The starting design was a 117-residue nanobody, modelled against a YlxR domain-containing protein from Microbacteriaceae. Every structure and outcome here reflects a computed view of the interface, not a lab measurement.

Target: MVAVRTCIGSRRRAPRSCLLRVVALGEDRVVADPKAVMPGRGAWLTPTVEAYELAVKRKAFRRALRLEREPDTSAVLDHLRSLPDVGPNHAAQDVAEERPDTTEQAERLMDN

Starting nanobody: QVQLQESGGGLVQPGGSLRLSCAASGSTFSGLTMGWYRQAPGKQRELVAAILIDGIALYADSVKGRFTISRDNAKNTVYLQMNSLKPEDTAVYYCTAFDPETEDQYWGQGTQVTVSS

Predicted structure:
Amino acid sequence: MVAVRTCIGSRRRAPRSCLLRVVALGEDRVVADPKAVMPGRGAWLTPTVEAYELAVKRKAFRRALRLEREPDTSAVLDHLRSLPDVGPNHAAQDVAEERPDTTEQAERLMDN
Amino acid sequence: QVQLQESGGGLVQPGGSLRLSCAASGSTFSGLTMGWYRQAPGKQRELVAAILIDGIALYADSVKGRFTISRDNAKNTVYLQMNSLKPEDTAVYYCTAFDPETEDQYWGQGTQVTVSS
């Protein structure tokens, strides 16, 4: 089963398994839901600080979760910074650091 | 398909307690995450408590320490024990169920809780 979702930060589509679900808890706090199990309206975010910062800049957490005011999203950032630098292809990305592969980052940031 | 029915709402004085119940039918209860939302007049619904399949409970800051969510899988029931109630807790409280496999969300009809002298 491969479900696809749109990142609220970058607007890029990705498999659900590659995205972090976020959920509002209370009136004005957003928390990470990495197992995608919390009840309620959720939104999806590429699990990177860059995508998080785009979502904050675009006020995407409030809009996607239908909140009345800008939420406290610090729990999401804390979760992202606690993640190990892993992925099936992170070794290839390390090699790519010497390449001009910001195109791959730009493609992730280009809105669908 | 899941049906949810809340009970236990009512009028209570500040500092008082109520216990809400939510009976679920129509699906395997033990496979659902359960939660309570509330909606005060003129406000949007907010999640105040959730209990996961493994029994881990999560609470909004505004109710933490005062509310306790629990589940009884044998009775297909989730509870919300509300202590030290305040006027700002006045709202319609909705039981909700979430199926992590299907991402389906289910809602009860709501029960009114009024905290007033």
């Amino acid at each position: 089963m491969v479900a696809v979702r749109t990142c609220i930060g970058s607007r890029r589509r990705a498999p659900r398994s590659c995205l972090l679900r976020v959920v509002a808890l209370g009136e004005d706090r957003v928390v990470a839901d990495p197992k995608a199990v919390m009840p309620g309206r959720g939104a999806w975010l590429t699990p990177t600080v860059e995508a998080y910062e785009l979502a904050v800049k675009r006020k995407a957490f409030r809009r996607a979760l239908r909140l009345e005011r800008e939420p406290d999203t610090s729990a999401v950032l804390d979760h992202l910074r606690s993640l190990p630098d892993v992925g099936p292809n992170h070794a290839a990305q390390d090699v790519a650091e010497e390449r001009p592969d910001t195109t791959e980052q730009a493609e992730r940031l280009m809105d669908n | 398909q899941v049906q949810l029915q809340e009970s236990g709402g009512g009028l209570v004085q500040p500092g008082g307690s109520l216990r809400l119940s939510c009976a679920a039918s129509g699906s395997t209860f033990s496979g659902l995450t359960m939660g309570w939302y509330r909606q005060a007049p003129g406000k949007q619904r907010e999640l105040v408590a959730a209990i996961l399949i493994d029994g881990i409970a999560l609470y909004a800051d505004s109710v933490k320490g005062r509310f306790t969510i629990s589940r009884d899988n044998a009775k297909n029931t989730v509870y919300l024990q509300m202590n030290s109630l305040k006027p700002e807790d006045t709202a319609v409280y909705y039981c909700t169920a979430f199926d992590p496999e299907t991402e389906d969300q289910y809602w009860g009809q709501g029960t009114q809780v009024t905290v007033s002298s």

Numbering runs sequentially along each chain, with no antibody scheme. The nanobody sat against the target loop running from Val37 to Gly40, meeting it with all three CDRs and part of its framework. Binder framework residues Lys43, Gln44, Glu46 and Leu47 also reached target residues Leu25 to Glu27, Arg66 and Glu68, while binder Glu103 paired with target Arg5 and Arg16. Each round changed one binder residue in the baseline, meaning the best design so far.

Round 1 was L58F, which strengthened the predicted association relative to the starting design. This CDR2 position rested against target Met38 both as leucine and as phenylalanine. Binder Ala50 now touched Met38 too, while binder Glu103 lost its packing on target Arg16. An aromatic ring is a good partner for methionine's flexible, sulfur-containing side chain, which may explain the gain. L58F joined the baseline.

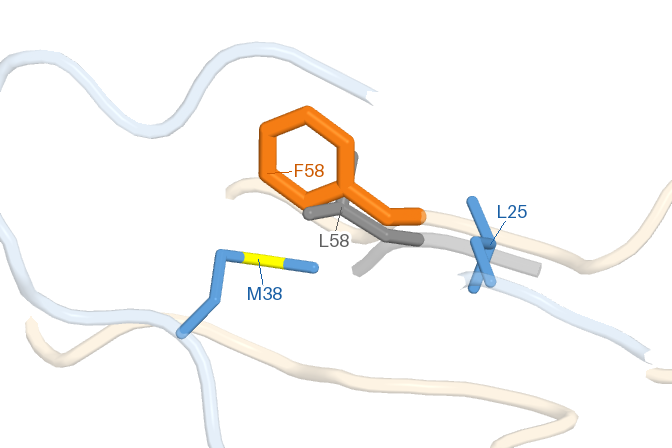
L58F beside target Leu25 and Met38, with the old side chain in gray, the new one in orange and target residues in blue. These views use one predicted model apiece and draw its polar contacts as dashes; only those that persist from model to model count as bonds in the text.

Round 2 tried P100V, and predicted binding was impaired. Valine kept the contact that this CDR3 proline made with target Val37, but binder Thr33 slipped off target Pro39. Proline restricts the backbone as valine cannot, so the cost may have come from a less well-shaped loop. Pro100 stayed.

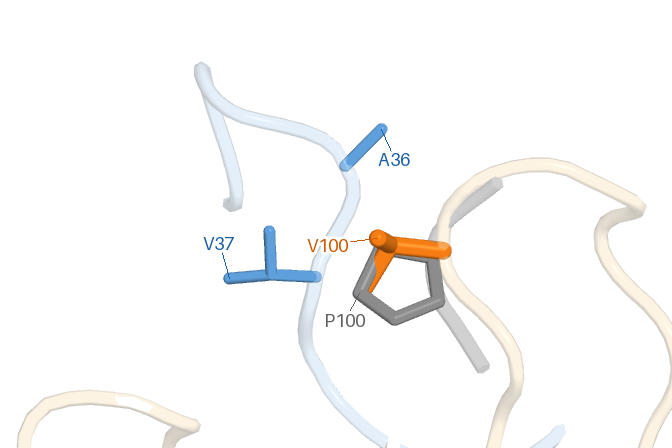
P100V next to target Ala36 and Val37.

In round 3, the binder with G35R was predicted to underperform the baseline by a wide margin. Binder Gly35, in CDR1, had only grazed target Pro39, and with arginine there no reliable complex emerged. A long, charged side chain probably had no room so close to the target loop. The mutation was dropped.

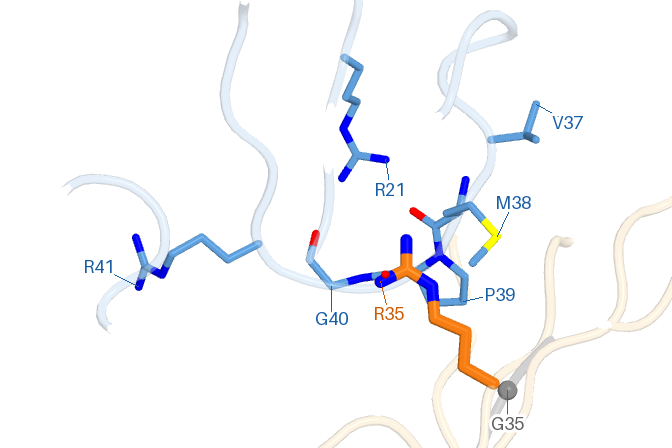
G35R laid onto the earlier pose, with target Arg21 and Val37 through Arg41.

Round 4 gave the mutant P100D, with predicted binding greatly diminished. The proline had leaned on target Val37, whereas the aspartate variant could not be placed with confidence. Aspartate gives up the ring's restraint and brings a charge to a nonpolar contact, and either could have hurt. It was not kept.

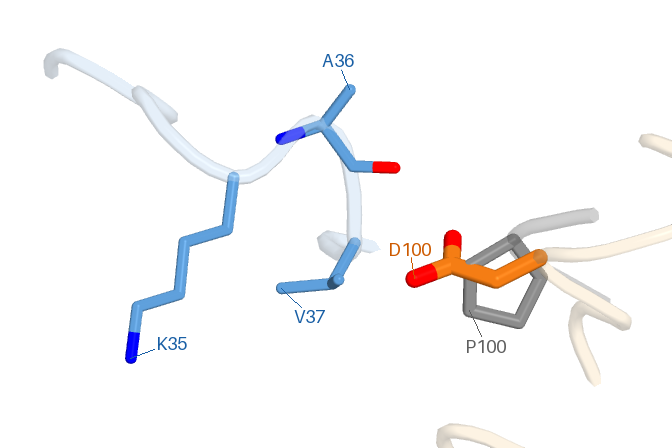
P100D laid onto the earlier pose, near target Lys35, Ala36 and Val37.

When round 5 introduced Y106D, the prediction was tighter binding. Neither tyrosine nor aspartate at this CDR3 position made lasting contact with the target. Elsewhere, binder Tyr37 gained a hydrogen bond to the backbone of target Gly40, and binder Leu47 packed against target Pro39. The effect looked indirect, perhaps a shift in CDR3 or added negative charge suiting an arginine-rich target, but the contacts did not settle it. Y106D was carried forward alongside L58F.

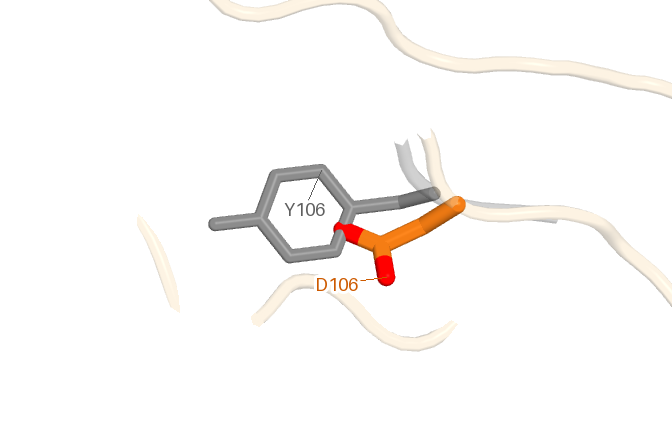
Y106D, with no target residue close enough to be drawn.

Round 6, P100L, was a strongly affinity-reducing change in the prediction. The proline's contact with target Val37 gave way to a complex too uncertain to interpret. Leucine is nonpolar, so greasiness alone was evidently not enough. With valine and aspartate also falling short, proline's compact shape and backbone restraint seemed the likeliest requirement, and it remained.

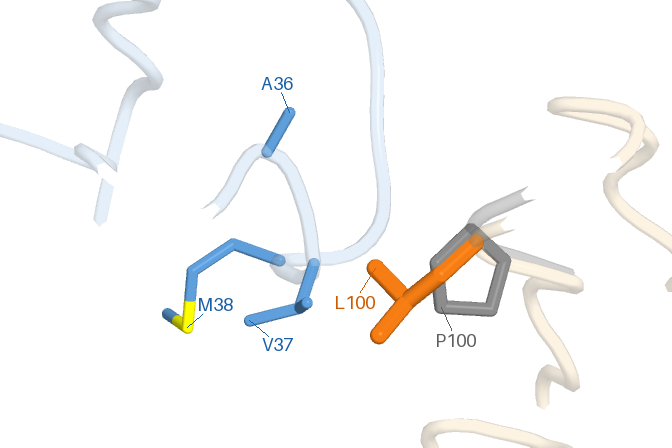
P100L laid onto the earlier pose, beside target Ala36, Val37 and Met38.

In round 7, T33V sharply weakened the modelled association relative to the baseline. Binder Thr33, in CDR1, had hydrogen-bonded to the backbone of target Val37 and packed against Pro39, and the variant had no dependable pose. Valine is nearly the same shape as threonine but has a methyl in place of the hydroxyl, which pointed to that hydrogen bond as the important part. The mutation was discarded.

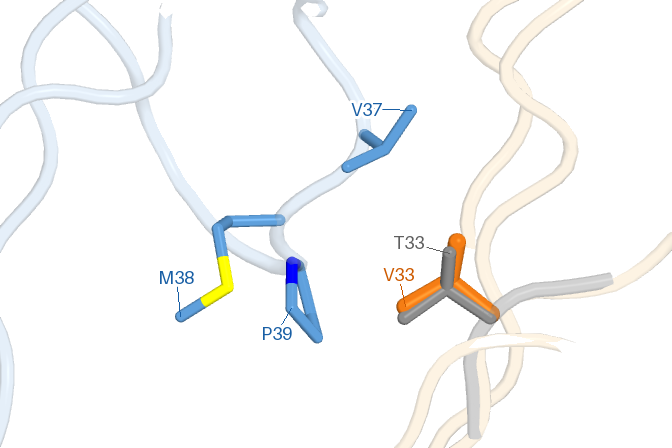
T33V laid onto the earlier pose, with target Val37, Met38 and Pro39.

Round 8 tested F98M, and predicted binding was badly impaired. Methionine at this CDR3 position still touched target Val37, Met38 and Pro39, as phenylalanine had, but its surroundings shifted. Binder Thr33 lost target Pro39, and binder Gln44 lost its hydrogen bond to the backbone of target Arg66. Binder Tyr37 moved its hydrogen bond from the backbone of target Gly40 to that of Arg41, while packing on Gly40, and binder Glu103 regained its packing on target Arg16. A flat, rigid ring probably supported the target loop better than a flexible chain could. Phe98 was retained.

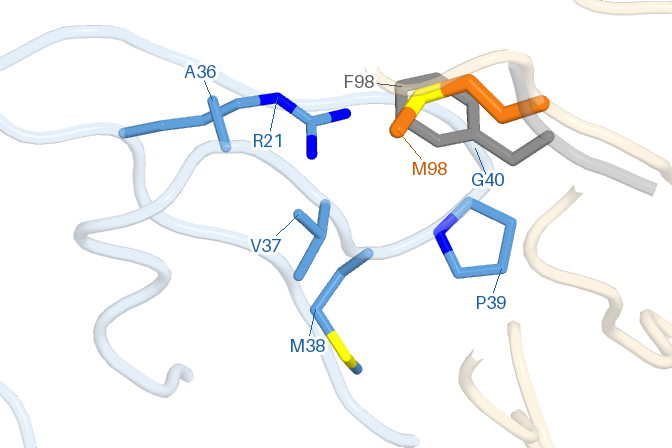
F98M among target Arg21 and Ala36 through Gly40.

The round 9 binder, with Y59G, was expected to fall far short of the baseline. Tyr59, in the binder's CDR2, had only brushed target Leu25, yet the glycine variant yielded no trustworthy complex. So faint a contact hardly explained that. Removing the side chain and freeing the backbone may have unsettled the nanobody itself. The baseline stood.

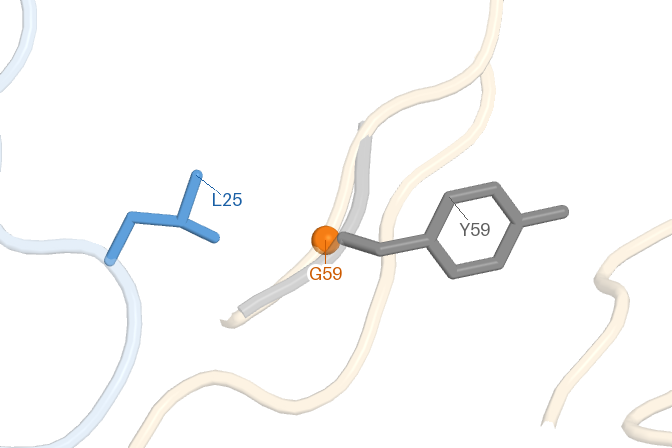
Y59G laid onto the earlier pose, near target Leu25.

Round 10 made the mutant E103P, and computed binding was severely diminished. Binder Glu103 had formed salt bridges from CDR3 to target Arg5 and Arg16, and no convincing pose was found without it. Proline both removes the charge and constrains the backbone, so the two effects could not be separated. Glutamate stayed.

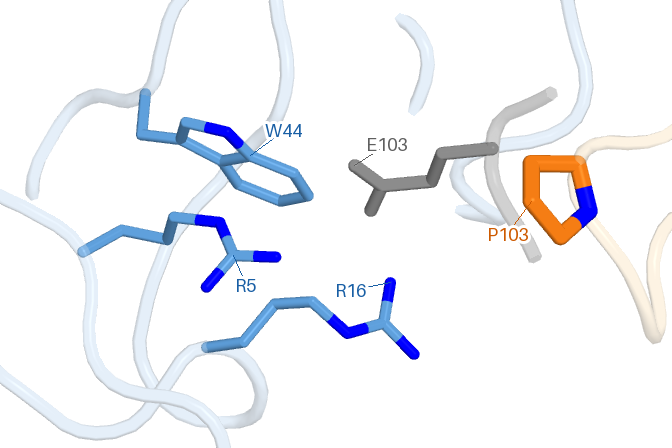
E103P with target Arg5, Arg16 and Trp44.

With T96V introduced in round 11, the model showed looser binding. Both threonine and valine at this CDR3 position packed against target Pro39. However, binder Gln105 shifted its packing from target Pro39 to Gly40, and binder Tyr37 traded its hydrogen bond to Gly40 for simple packing. The threonine hydroxyl may have helped arrange these neighbours, although it made no hydrogen bond to the target itself. T96V was set aside.

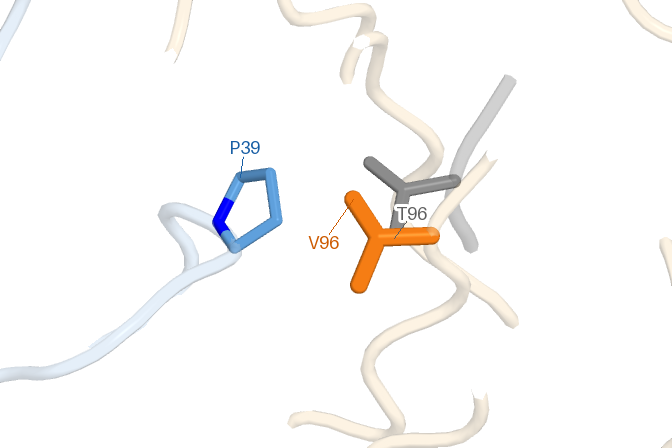
T96V next to target Pro39.

Round 12, Q105E, was predicted to reduce affinity heavily. Binder Gln105, in CDR3, had lain against target Pro39 and hydrogen-bonded to the backbone of Gly40, while the glutamate variant could not be positioned reliably. Glutamate is similar in size but cannot donate a hydrogen bond, and it would repel a backbone carbonyl, which plausibly accounts for the loss. Extra negative charge was clearly not helpful everywhere, and Gln105 was kept.

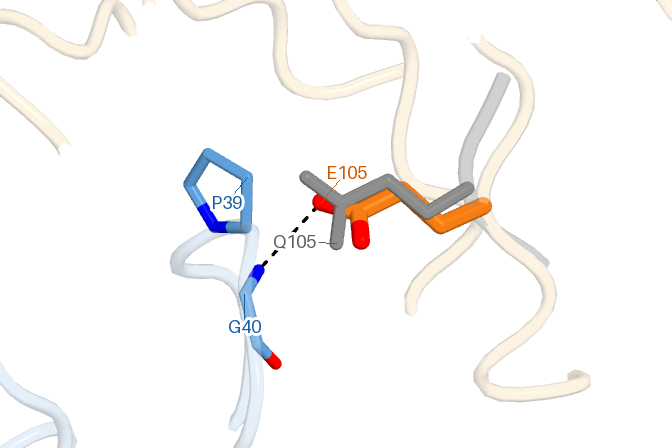
Q105E beside target Pro39 and Gly40.

In round 13, F58P strengthened the computed association relative to the baseline. Proline kept the contact with target Met38, while binder Ala50 lost its own. Leucine, phenylalanine and proline had all touched Met38, so neither bulk nor aromaticity appeared essential. Proline may have steadied this part of CDR2, though the contacts did not explain the gain. Pro58 replaced Phe58 in the baseline, with Y106D still in place.

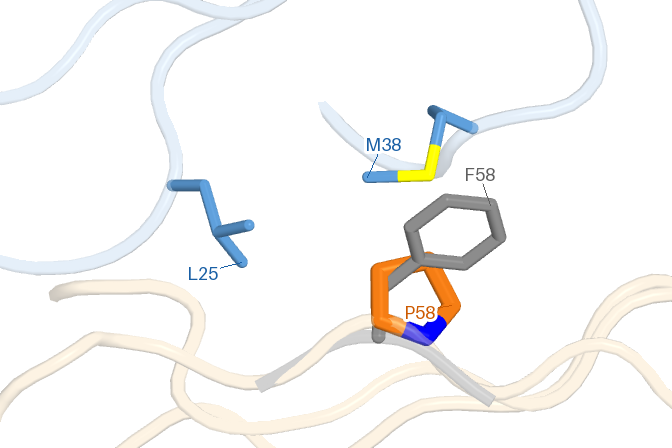
F58P beside target Leu25 and Met38.

Round 14 tried Y59R, and predicted binding was essentially unchanged. Arginine, like tyrosine, only skimmed target Leu25. Set against the glycine result, this suggested that the position needed a substantial side chain or a less flexible backbone, but not tyrosine in particular. With nothing gained, Tyr59 stayed.

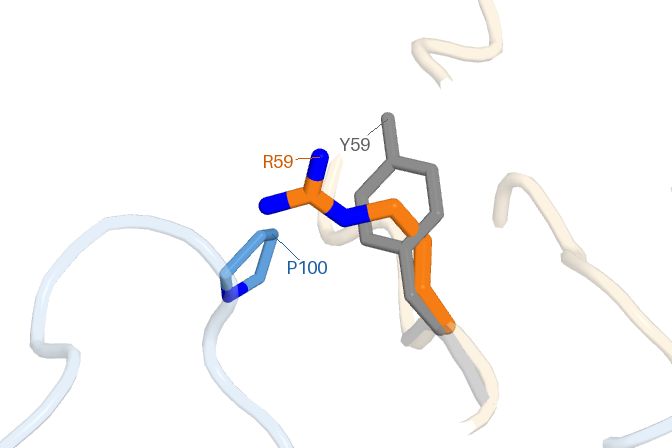
Y59R with the old binder laid onto the new pose, near the target's Pro100.

In round 15, the binder with T96G was modelled as far weaker than the baseline. Glycine gave up threonine's contact with target Pro39, and binder Gln105 lost its packing there too, although binder Phe98 picked up target Arg21. Valine had preserved the position's Pro39 contact and cost less, so filling this space seemed to matter, with the hydroxyl adding something more. Thr96 remained.

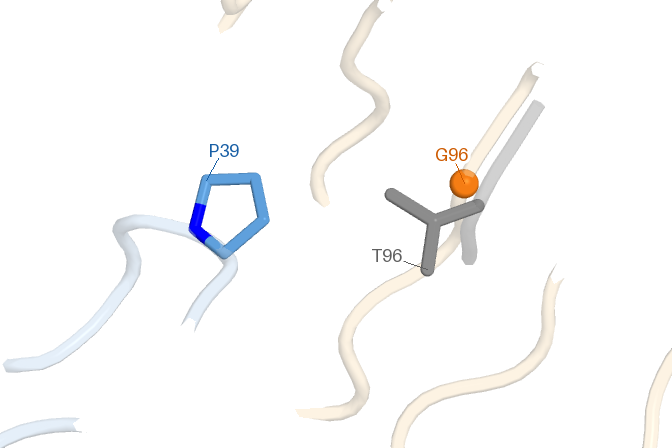
T96G next to target Pro39.

Round 16 gave the mutant T33S, with predicted binding enhanced. Serine kept both the hydrogen bond to the backbone of target Val37 and the packing against Pro39. Binder Leu52 gained contact with target Met38, binder Ile53 with target Val37, and binder Phe98 with target Arg21, while binder Leu47 let go of Pro39. This fitted the valine result: the hydroxyl seemed to be what counted, and shedding the methyl may have let CDR2 settle closer. T33S was carried forward.

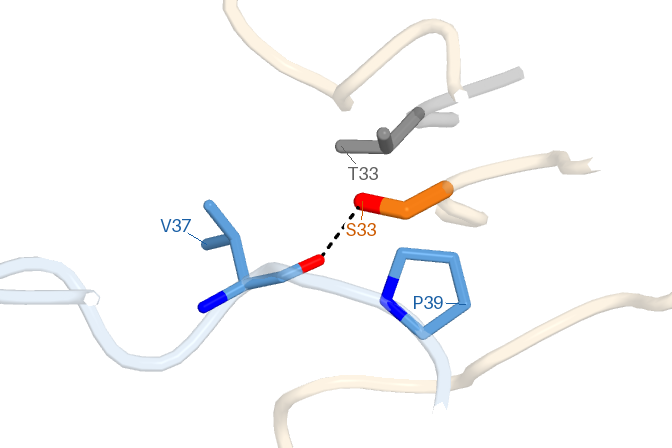
T33S with target Val37 and Pro39.

That made the best design the starting nanobody plus T33S, L58P and Y106D. It was predicted to bind far better than the start, with a confidently modelled interface that also included salt bridges from binder Asp54 to target Lys35 and from binder Asp61 to target Arg29.

Final nanobody: QVQLQESGGGLVQPGGSLRLSCAASGSTFSGLSMGWYRQAPGKQRELVAAILIDGIAPYADSVKGRFTISRDNAKNTVYLQMNSLKPEDTAVYYCTAFDPETEDQDWGQGTQVTVSS

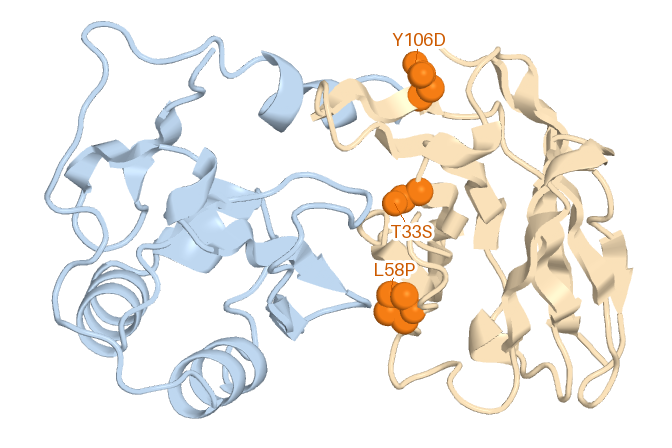
The whole final complex, with the target in pale blue, the binder in pale orange and the side chains that differ from the start as orange spheres.

Overall, the predictions favored a binder closely fitted around the target's Val37 to Gly40 loop. On the binder, that meant a small hydroxyl side chain at 33 for the Val37 backbone, an aromatic ring at 98 across Val37, Met38 and Pro39, threonine at 96 against Pro39, and a neutral amide at 105 for the Gly40 backbone. Proline did best of the residues tried at both 58 and 100. Glutamate at 103 suited the target's Arg5 and Arg16, and aspartate was preferred to tyrosine at 106, away from direct contact. The framework contacts persisted but were never tested by mutation. The predictions argued against a bulky charged residue at 35, glycine at 59 or 96, a flexible chain at 98, proline at 103, replacing Pro100, and look-alike swaps that remove a hydrogen-bond donor at 33, 96 or 105.